# A nanobody against a bacterial four helix bundle protein

The target is a bacterial four helix bundle protein: MFKFQRLNVWVKAKDYSRELFLIANRLPSSYRFSFADQLIRAGLSITNNIAEGTGRLTSLEQRNFYNMAKGSVYETVNILIVLSEEGFVKSENLDGMVDGADEISKMLTGLINRK

The starting nanobody, numbered sequentially along the chain like the target: QVQLQESGGGLVQPGGSLRLSCAASGSVTRIFWMGWYRQPPGKQREWVATIARFGLIDYADSVKGRFAISRDNAKNTVYLQMNDLKPEDTAVYYCNADVNGELSWGQGTQVTVSS

Folding the sequences together gives this model.
């Protein structure tokens, strides 16, 4: 069992990203090569950067990866807001995803500020 | 280890309503999604509705506008409010869920719509 698998933020980010992938797969083909692709890439980047951060030797390197993961969380929220305005994400799902994103962002900030 | 328990089935007249419940118990640490399937007499099991961890909801076309899925995360319970019931809705209703990364099924509850 790798170190990142024991982190609550990684487990939550994995579930958050799985739901992003479900949303992306429901988009019409006209959105596939823009919004859907970007959403999938941003979602995967969250968990990738968390996992990679846990494998780094120095605290500075770890914080850099956790900060990149946080940036990817923000990117997914931006895309979800745009998709909601276009009618592809219902307001209840947007609210749930944004609440989840906020929790992940706070957990990452906690890791970044850890001594 | 994880057990799903359905309840709320019964006999109802056409146009009536029922509310099904499904509670997850045992070693439950994480639920990604919960949902409902049904098996009409003499037919294959068919999907009805799903609710994901961050609020993505989906319905089969045959029940849209009549059925509403919801959840109570504190109780690890999903509900299916079934309104405007038709004889075609007669089936054994099964709860299922992705709990702790594994798919689990309940034993089913009978819903019969008949005058």
């Amino acid at each position: 069992m790798f170190k990142f698998q024991r982190l609550n933020v990684w487990v939550k980010a994995k579930d958050y990203s799985r739901e992003l992938f479900l949303i992306a797969n429901r988009l019409p083909s006209s959105y596939r090569f823009s919004f859907a692709d970007q959403l999938i890439r941003a979602g995967l980047s969250i968990t990738n950067n968390i996992a990679e951060g846990t494998g780094r030797l120095t605290s500075l390197e770890q914080r850099n990866f956790y900060n990149m993961a946080k940036g990817s969380v923000y990117e997914t929220v931006n895309i979800l807001i745009v998709l909601s305005e276009e009618g592809f994400v219902k307001s209840e799902n947007l609210d749930g995803m944004v609440d989840g994103a906020d929790e992940i962002s706070k957990m990452l900030t906690g890791l970044i500020n850890r001594k | 280890q994880v057990q799903l328990q359905e309840s709320g089935g019964g006999l109802v007249q056409p146009g009536g309503s029922l509310r099904l419940s499904c509670a997850a118990s045992g070693s439950v640490t994480r639920i990604f999604w919960m949902g409902w399937y049904r098996q009409p007499p003499g037919k294959q099991r068919e999907w009805v509705a799903t609710i994901a961890r961050f609020g993505l909801i989906d319905y089969a076309d045959s029940v849209k506008g009549r059925f509403a899925i919801s959840r109570d995360n504190a109780k690890n319970t999903v509900y299916l409010q079934m309104n405007d019931l038709k004889p075609e809705d007669t089936a054994v209703y099964y709860c299922n869920a992705d709990v702790n990364g594994e798919l689990s099924w309940g034993q089913g509850t009978q819903v019969t719509v008949s005058s």

All structures and binding outcomes here are computed predictions, not measurements.

## Position 32 in CDR1

Round 1 swaps the binder's Phe32 for Asn, and the short version is that binding is likely much worse. Phe32 lies against the target's Asp15, Arg18 and Leu22, and the variant cannot be placed with confidence. A small amide probably cannot replace the ring's broad surface.

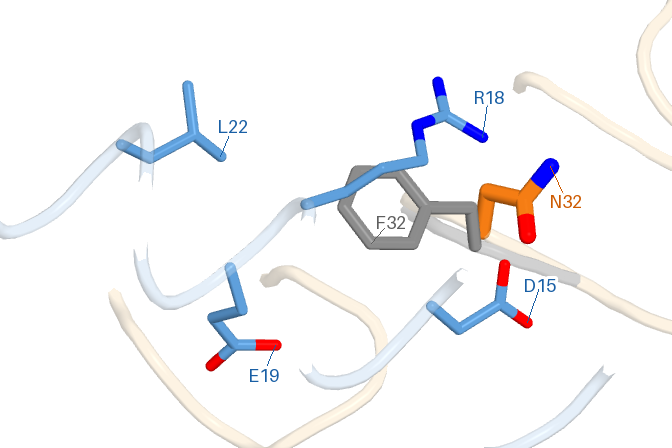
Phe32Asn laid onto the earlier pose by Asp15, Arg18, Glu19 and Leu22, with the old side chain gray, the new one orange and target residues blue. Each close-up shows one of several predicted models, with close polar atoms joined by dashes; only those that persist from model to model count as bonds in the text.

Binding-wise, Phe32Val in round 2 is predicted to be impaired. Valine keeps the position nonpolar, yet no reliable pose emerges. This suggests that covering the target's Asp15, Arg18 and Leu22 takes reach or flatness as well as hydrophobicity.

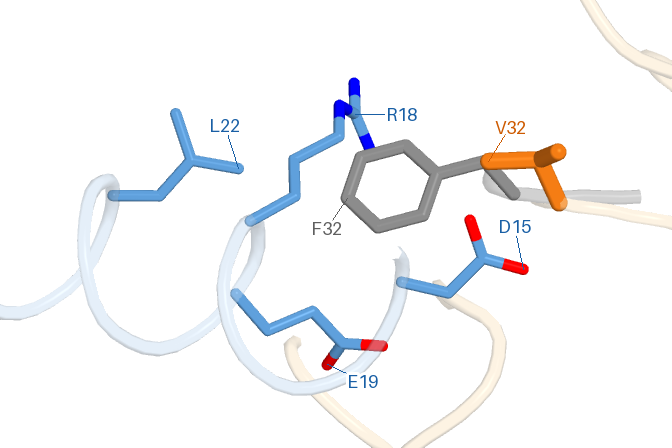
Phe32Val beside the target's Asp15, Arg18, Glu19 and Leu22.

## CDR2 around the target's Glu19

Round 3 looks at Ala52Lys, and the predicted call is sharply reduced binding. The binder's Ala52 rests against the target's Glu19, so a positive charge might seem suitable, but the variant has no dependable pose. There may be room for little more than a methyl group.

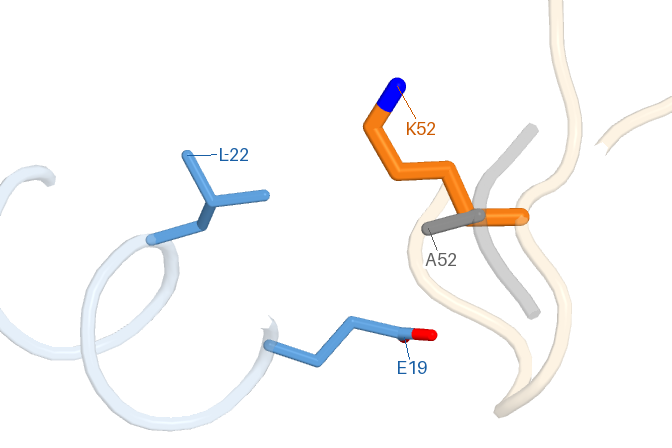
Ala52Lys beside the target's Glu19 and Leu22.

For Gly55Thr in round 4, the short version is likely much worse binding. The binder's Gly55 hydrogen-bonds through its backbone to the target's Glu19; with threonine, the complex becomes uncertain. Glycine permits backbone angles that branched residues resist, and the loop may depend on that freedom.

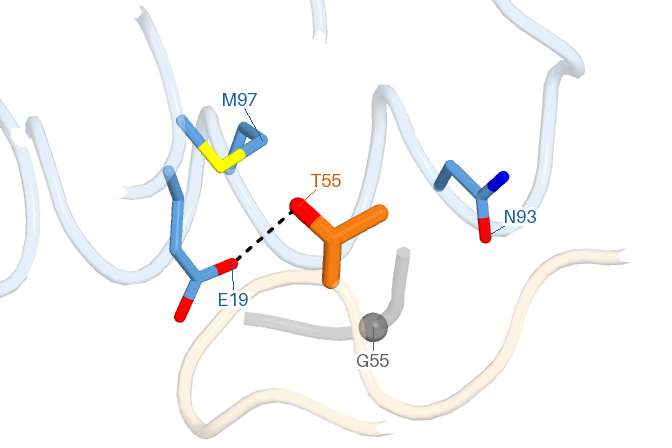
Gly55Thr near the target's Glu19, Asn93 and Met97.

In round 5, the Leu56Lys variant is predicted to be severely impaired. The binder's Leu56 makes a backbone hydrogen bond to the target's Glu19 and nestles among Glu19, Leu22, Ile23, Arg26 and Asn93. Lysine yields no trustworthy pose, plausibly because its charge suits neither the nonpolar residues nor Arg26.

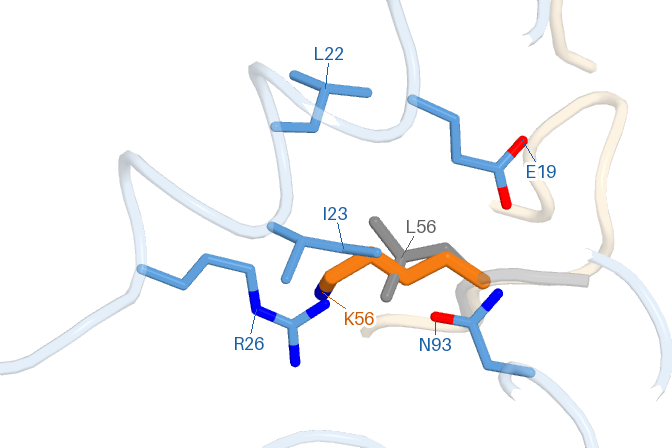
Leu56Lys laid onto the earlier pose among the target's Glu19, Leu22, Ile23, Arg26 and Asn93.

Round 6 tries Phe54Arg, which is predicted to reduce binding greatly. The binder's Phe54 spans the target's Asp15, Tyr16, Glu19, Gly96, Met97 and Gly100, while its backbone hydrogen-bonds to Glu19 and Asn93. The variant finds no convincing placement, so in this sequence arginine apparently fails to make up for the ring. The starting sequence remains the best design so far.

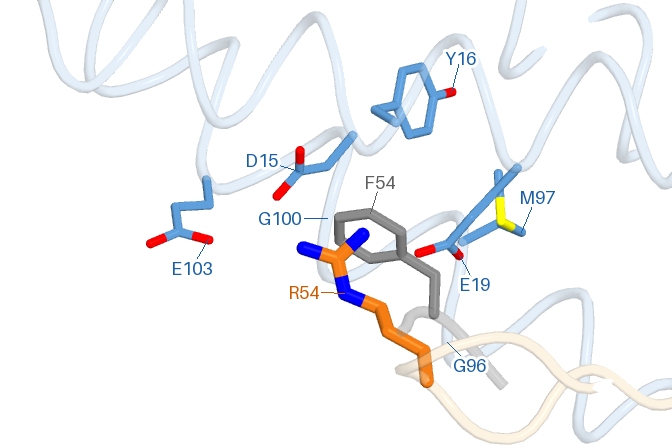
Phe54Arg near the target's Asp15, Tyr16, Glu19, Gly96, Met97 and Gly100.

## CDR2 from position 58 to position 52

The short version for Asp58Leu in round 7 is likely better binding. The binder's Asp58 only grazes the target's Arg26, whereas leucine settles against it, and the binder's Leu56 gives up its own contact there. Arginine has a hydrocarbon stem, and covering it may be worth more than a loosely placed opposite charge. Leu58 is carried forward.

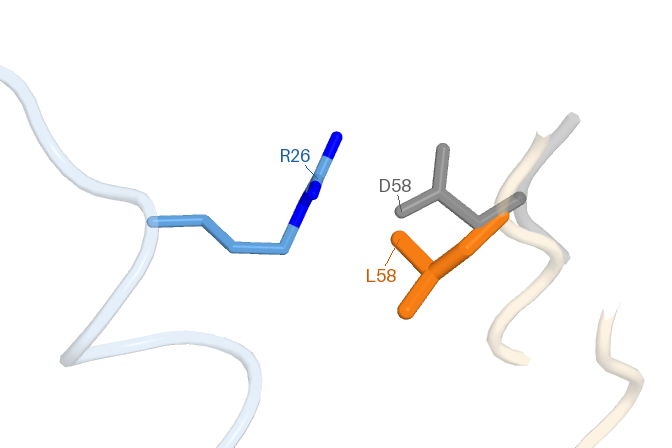
Asp58Leu beside the target's Arg26.

Round 8 makes Phe54Arg in the design carrying Leu58, and predicted binding is improved. Arg54 trades the ring's broad contacts for a salt bridge and close contact with the target's Glu19, plus a hydrogen bond to the backbone of Gly96. The pose shifts: the binder's Trp33 meets the target's Leu22, while framework Tyr37 hydrogen-bonds to the target's Arg26 and Trp47 leans against it. The binder's Arg30 loses the target's Val11 and its Asp15 salt bridge, and Ala52 leaves Glu19.

Only position 58 distinguishes this variant from that of round 6, so the value of Arg54 depends on it, perhaps because leucine makes the shifted pose accessible. Arg54 joins Leu58 in the best design so far.

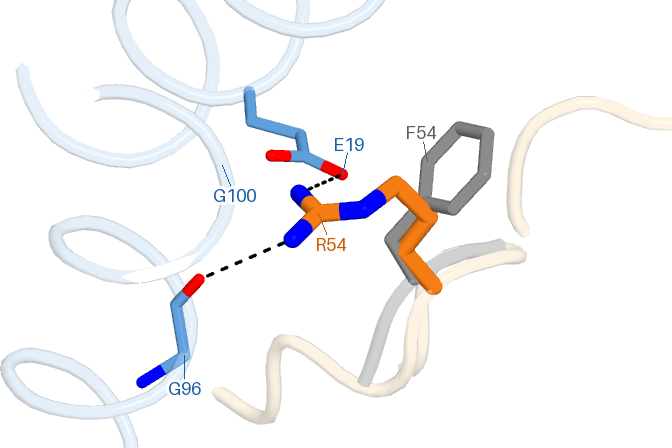
Phe54Arg by the target's Glu19, Gly96 and Gly100, with the old binder laid onto the new pose.

Round 9 examines Ala52Val, and the prediction is a large loss of binding. The binder's Ala52 now just brushes the target's Leu22, but valine leaves the pose unresolved rather than extending that contact. As with lysine, added bulk is a plausible cause.

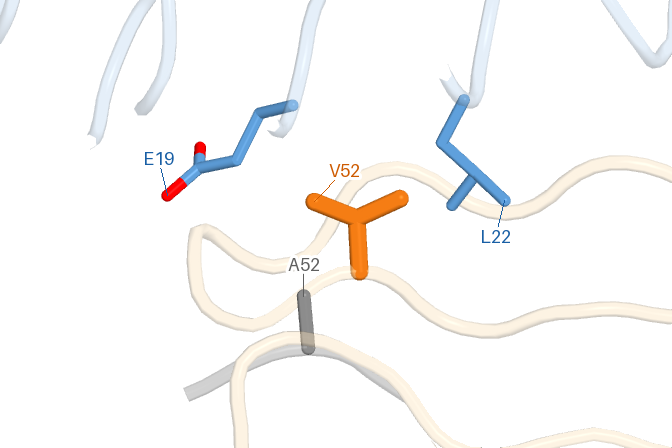
Ala52Val beside the target's Glu19 and Leu22.

## CDR3 and CDR1 around the target's Arg18

For Gly101Asp in round 10, the short version is likely no change in binding. The binder's Gly101 in CDR3 hardly reaches the target's Arg18, while aspartate forms a salt bridge with it. The binder's Arg30 regains its bridge to the target's Asp15 but comes near the like-charged Arg18, and Arg53 loses its own Asp15 bridge. These changes may cancel, and Gly101 stays.

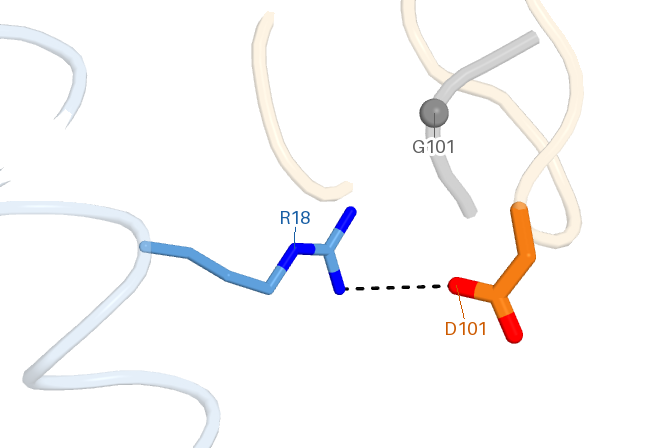
Gly101Asp by the target's Arg18, with the old binder laid onto the new pose.

In round 11, the Phe32Tyr variant is predicted to be improved. Phenylalanine here touches the target's Asp15, Arg18, Glu19 and Leu22; tyrosine covers Lys14, Asp15 and Arg18 instead. The binder's Arg30 recovers its Asp15 salt bridge, Thr50 meets Leu22 and Ala52 returns to Glu19, while Leu58 loses the target's Ile23. A ring with a polar tip may suit this charged patch, although no hydrogen bond from the hydroxyl appears. Tyr32 is carried forward with Arg54 and Leu58.

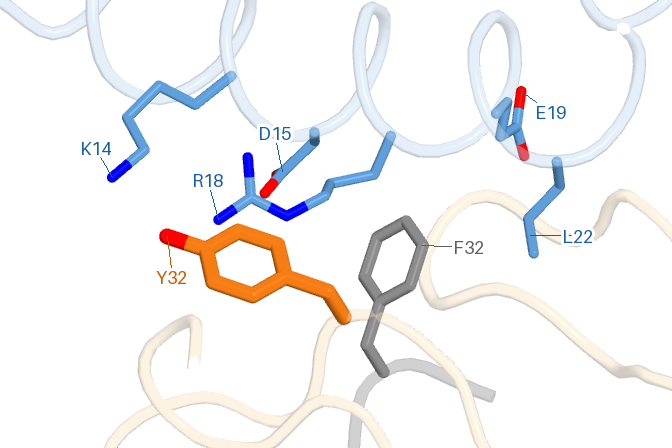
Phe32Tyr beside the target's Lys14, Asp15, Arg18, Glu19 and Leu22.

## Positions 52, 54 and 56

Round 12 tests Ala52Val alongside Tyr32, and the predicted call is sharply reduced binding. The binder's Ala52 sits against the target's Glu19 again, and valine again gives no reliable pose. A restriction on size seems to hold in both settings.

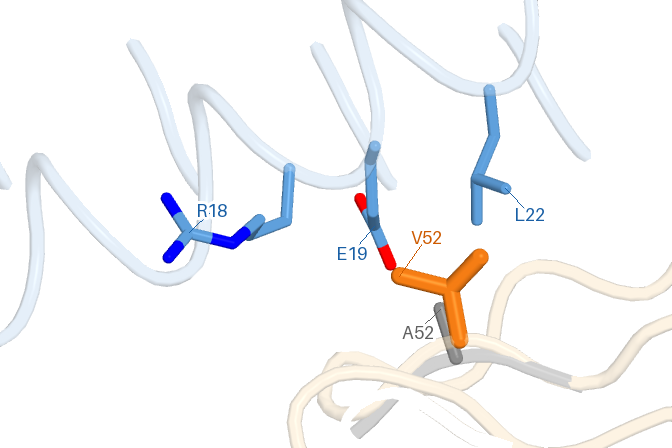
Ala52Val laid onto the earlier pose by the target's Arg18, Glu19 and Leu22.

The short version for Arg54Tyr in round 13 is likely much worse binding. The binder's Arg54 runs along the target's Asp15, Tyr16 and Glu19, pairing with Glu19 and hydrogen-bonding to the Gly96 backbone. Tyrosine leaves the placement uncertain. Although phenylalanine served in the starting pose, the shifted arrangement may rely on arginine's charge and reach.

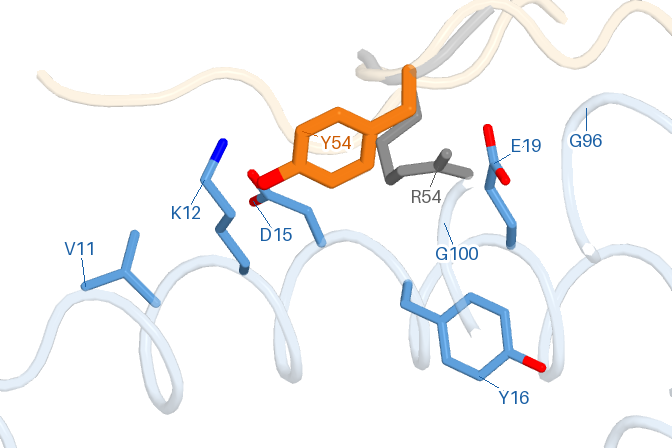
Arg54Tyr laid onto the earlier pose near the target's Asp15, Tyr16, Glu19 and Gly96.

Binding-wise, Leu56Phe in round 14 is expected to be heavily impaired. The binder's Leu56 fits among the target's Glu19, Leu22, Ile23 and Asn93, and the variant has no credible pose. Both side chains are hydrophobic, so the larger, rigid ring is probably the wrong shape.

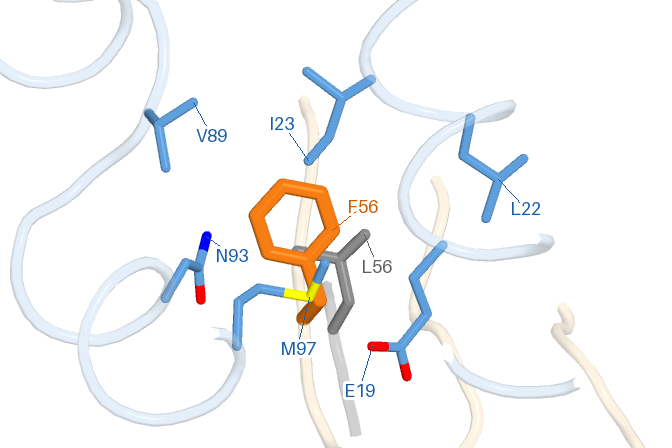
Leu56Phe among the target's Glu19, Leu22, Ile23, Asn93 and Met97.

## The target's Lys14 patch and Leu22 patch

Round 15 looks at Tyr32Ile, with a prediction of greatly reduced binding. The binder's Tyr32 covers the target's Lys14, Asp15 and Arg18, whereas the isoleucine variant cannot be docked with confidence. Like valine, a branched aliphatic group seems a poor substitute for a flat ring.

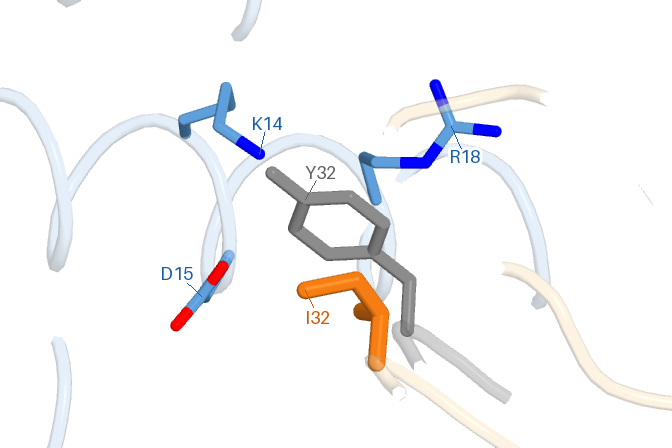
Tyr32Ile beside the target's Lys14, Asp15 and Arg18.

For Leu56Thr in round 16, the short version is likely much worse binding. Threonine keeps the backbone hydrogen bond to the target's Glu19, adds another hydrogen bond to it and still touches Ile23, but loses leucine's packing against Glu19, Leu22 and Asn93. The binder's Arg54 gains a backbone bond to Glu19 as Gly55 loses its own. The added polar contact apparently cannot repay the loss of leucine's close fit.

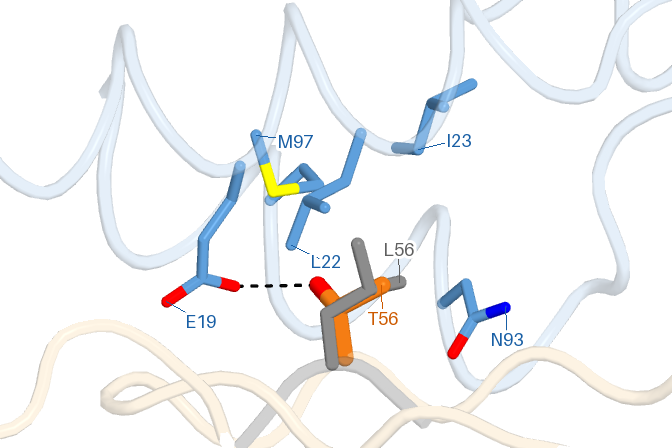
Leu56Thr among the target's Glu19, Leu22, Ile23, Asn93 and Met97.

In round 17, the Thr50Ser variant is predicted to be severely impaired. Either residue at this CDR2 position touches the target's Leu22. The binder's Leu58 gains contact with the target's Arg26, but Arg54 loses Tyr16 and Gly55 loses its backbone bond to Glu19. Threonine's methyl group may help seat the loop, though the contacts do not fully explain so large an effect.

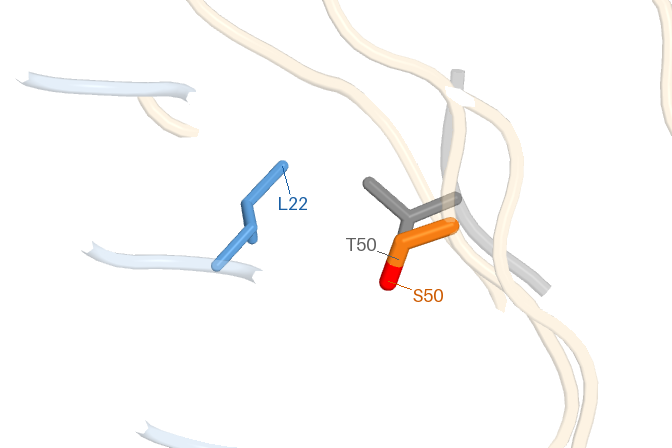
Thr50Ser beside the target's Leu22.

Round 18 tries Tyr32Glu, and the predicted call is a steep drop in binding. Glutamate could in principle pair with the target's Lys14 or Arg18, both touched by the binder's Tyr32, but no dependable pose results. Losing the ring and putting an acid near the target's Asp15 may both contribute.

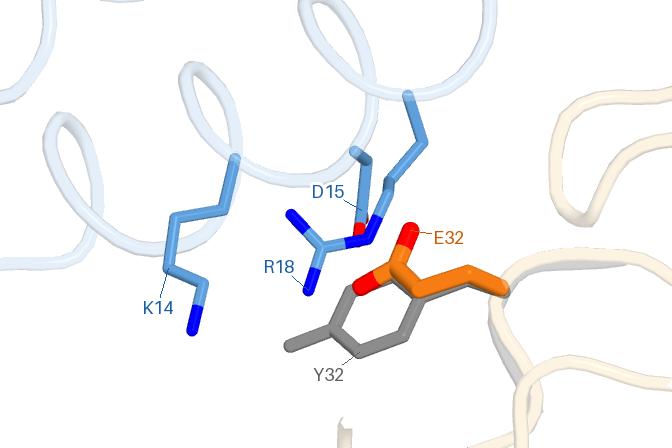
Tyr32Glu laid onto the earlier pose by the target's Lys14, Asp15 and Arg18.

The short version for Tyr32Lys in round 19 is likely much worse binding. Lysine might pair with the target's Asp15, but it would also face Lys14 and Arg18, and the complex is again uncertain. Since both charges and every other nonaromatic residue tried here fare poorly, the missing ring is the simplest explanation.

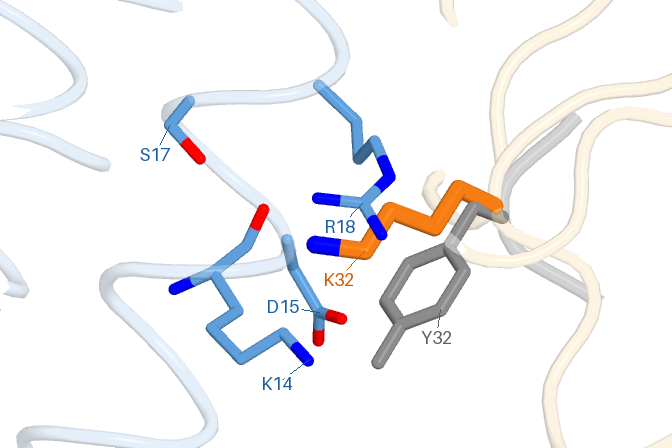
Tyr32Lys laid onto the earlier pose by the target's Lys14, Asp15, Ser17 and Arg18.

## The whole interface

The best design overall comes from round 11 and combines Phe32Tyr, Phe54Arg and Asp58Leu. It is predicted to bind far better than the start, with a confidently modelled interface.

Its sequence is: QVQLQESGGGLVQPGGSLRLSCAASGSVTRIYWMGWYRQPPGKQREWVATIARRGLILYADSVKGRFAISRDNAKNTVYLQMNDLKPEDTAVYYCNADVNGELSWGQGTQVTVSS

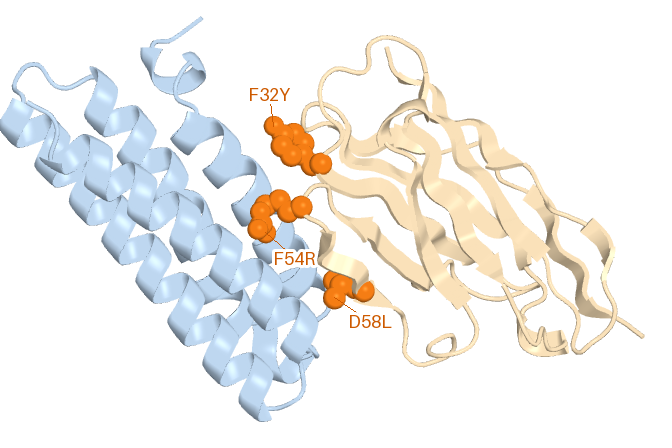
The whole final complex, with the target pale blue, the binder pale orange and the changed side chains (Tyr32, Arg54 and Leu58) as orange spheres.

The predictions favor a binder that follows the target's helix from Lys14 to Arg26 and reaches across to Asn93 and Gly96. At the charged end, they favor an aromatic residue at binder position 32, preferably tyrosine. Around it, the binder's Arg30 and Arg53 pair with the target's Asp15, and Asp98 with Arg18, although these residues are not themselves swapped.

At the target's Glu19, the predictions favor a small Ala52, the backbone hydrogen bonds of Gly55 and Leu56, and a positively charged Arg54, provided Leu58 accompanies it. Around the target's Leu22 and Ile23, they favor closely fitted side chains: Thr50, Leu56 and Leu58. The binder's Trp33 also meets Leu22, the backbone of Ile57 bonds to Asn93, and framework Tyr37 and Trp47 hold Arg26.

The swaps to avoid, by these predictions, are those that remove the ring at 32, enlarge 52 or 55, trim Thr50, replace Arg54 with tyrosine, or make 56 charged, polar or aromatic. An added salt bridge or hydrogen bond brings no predicted gain here when it comes at the expense of existing contacts.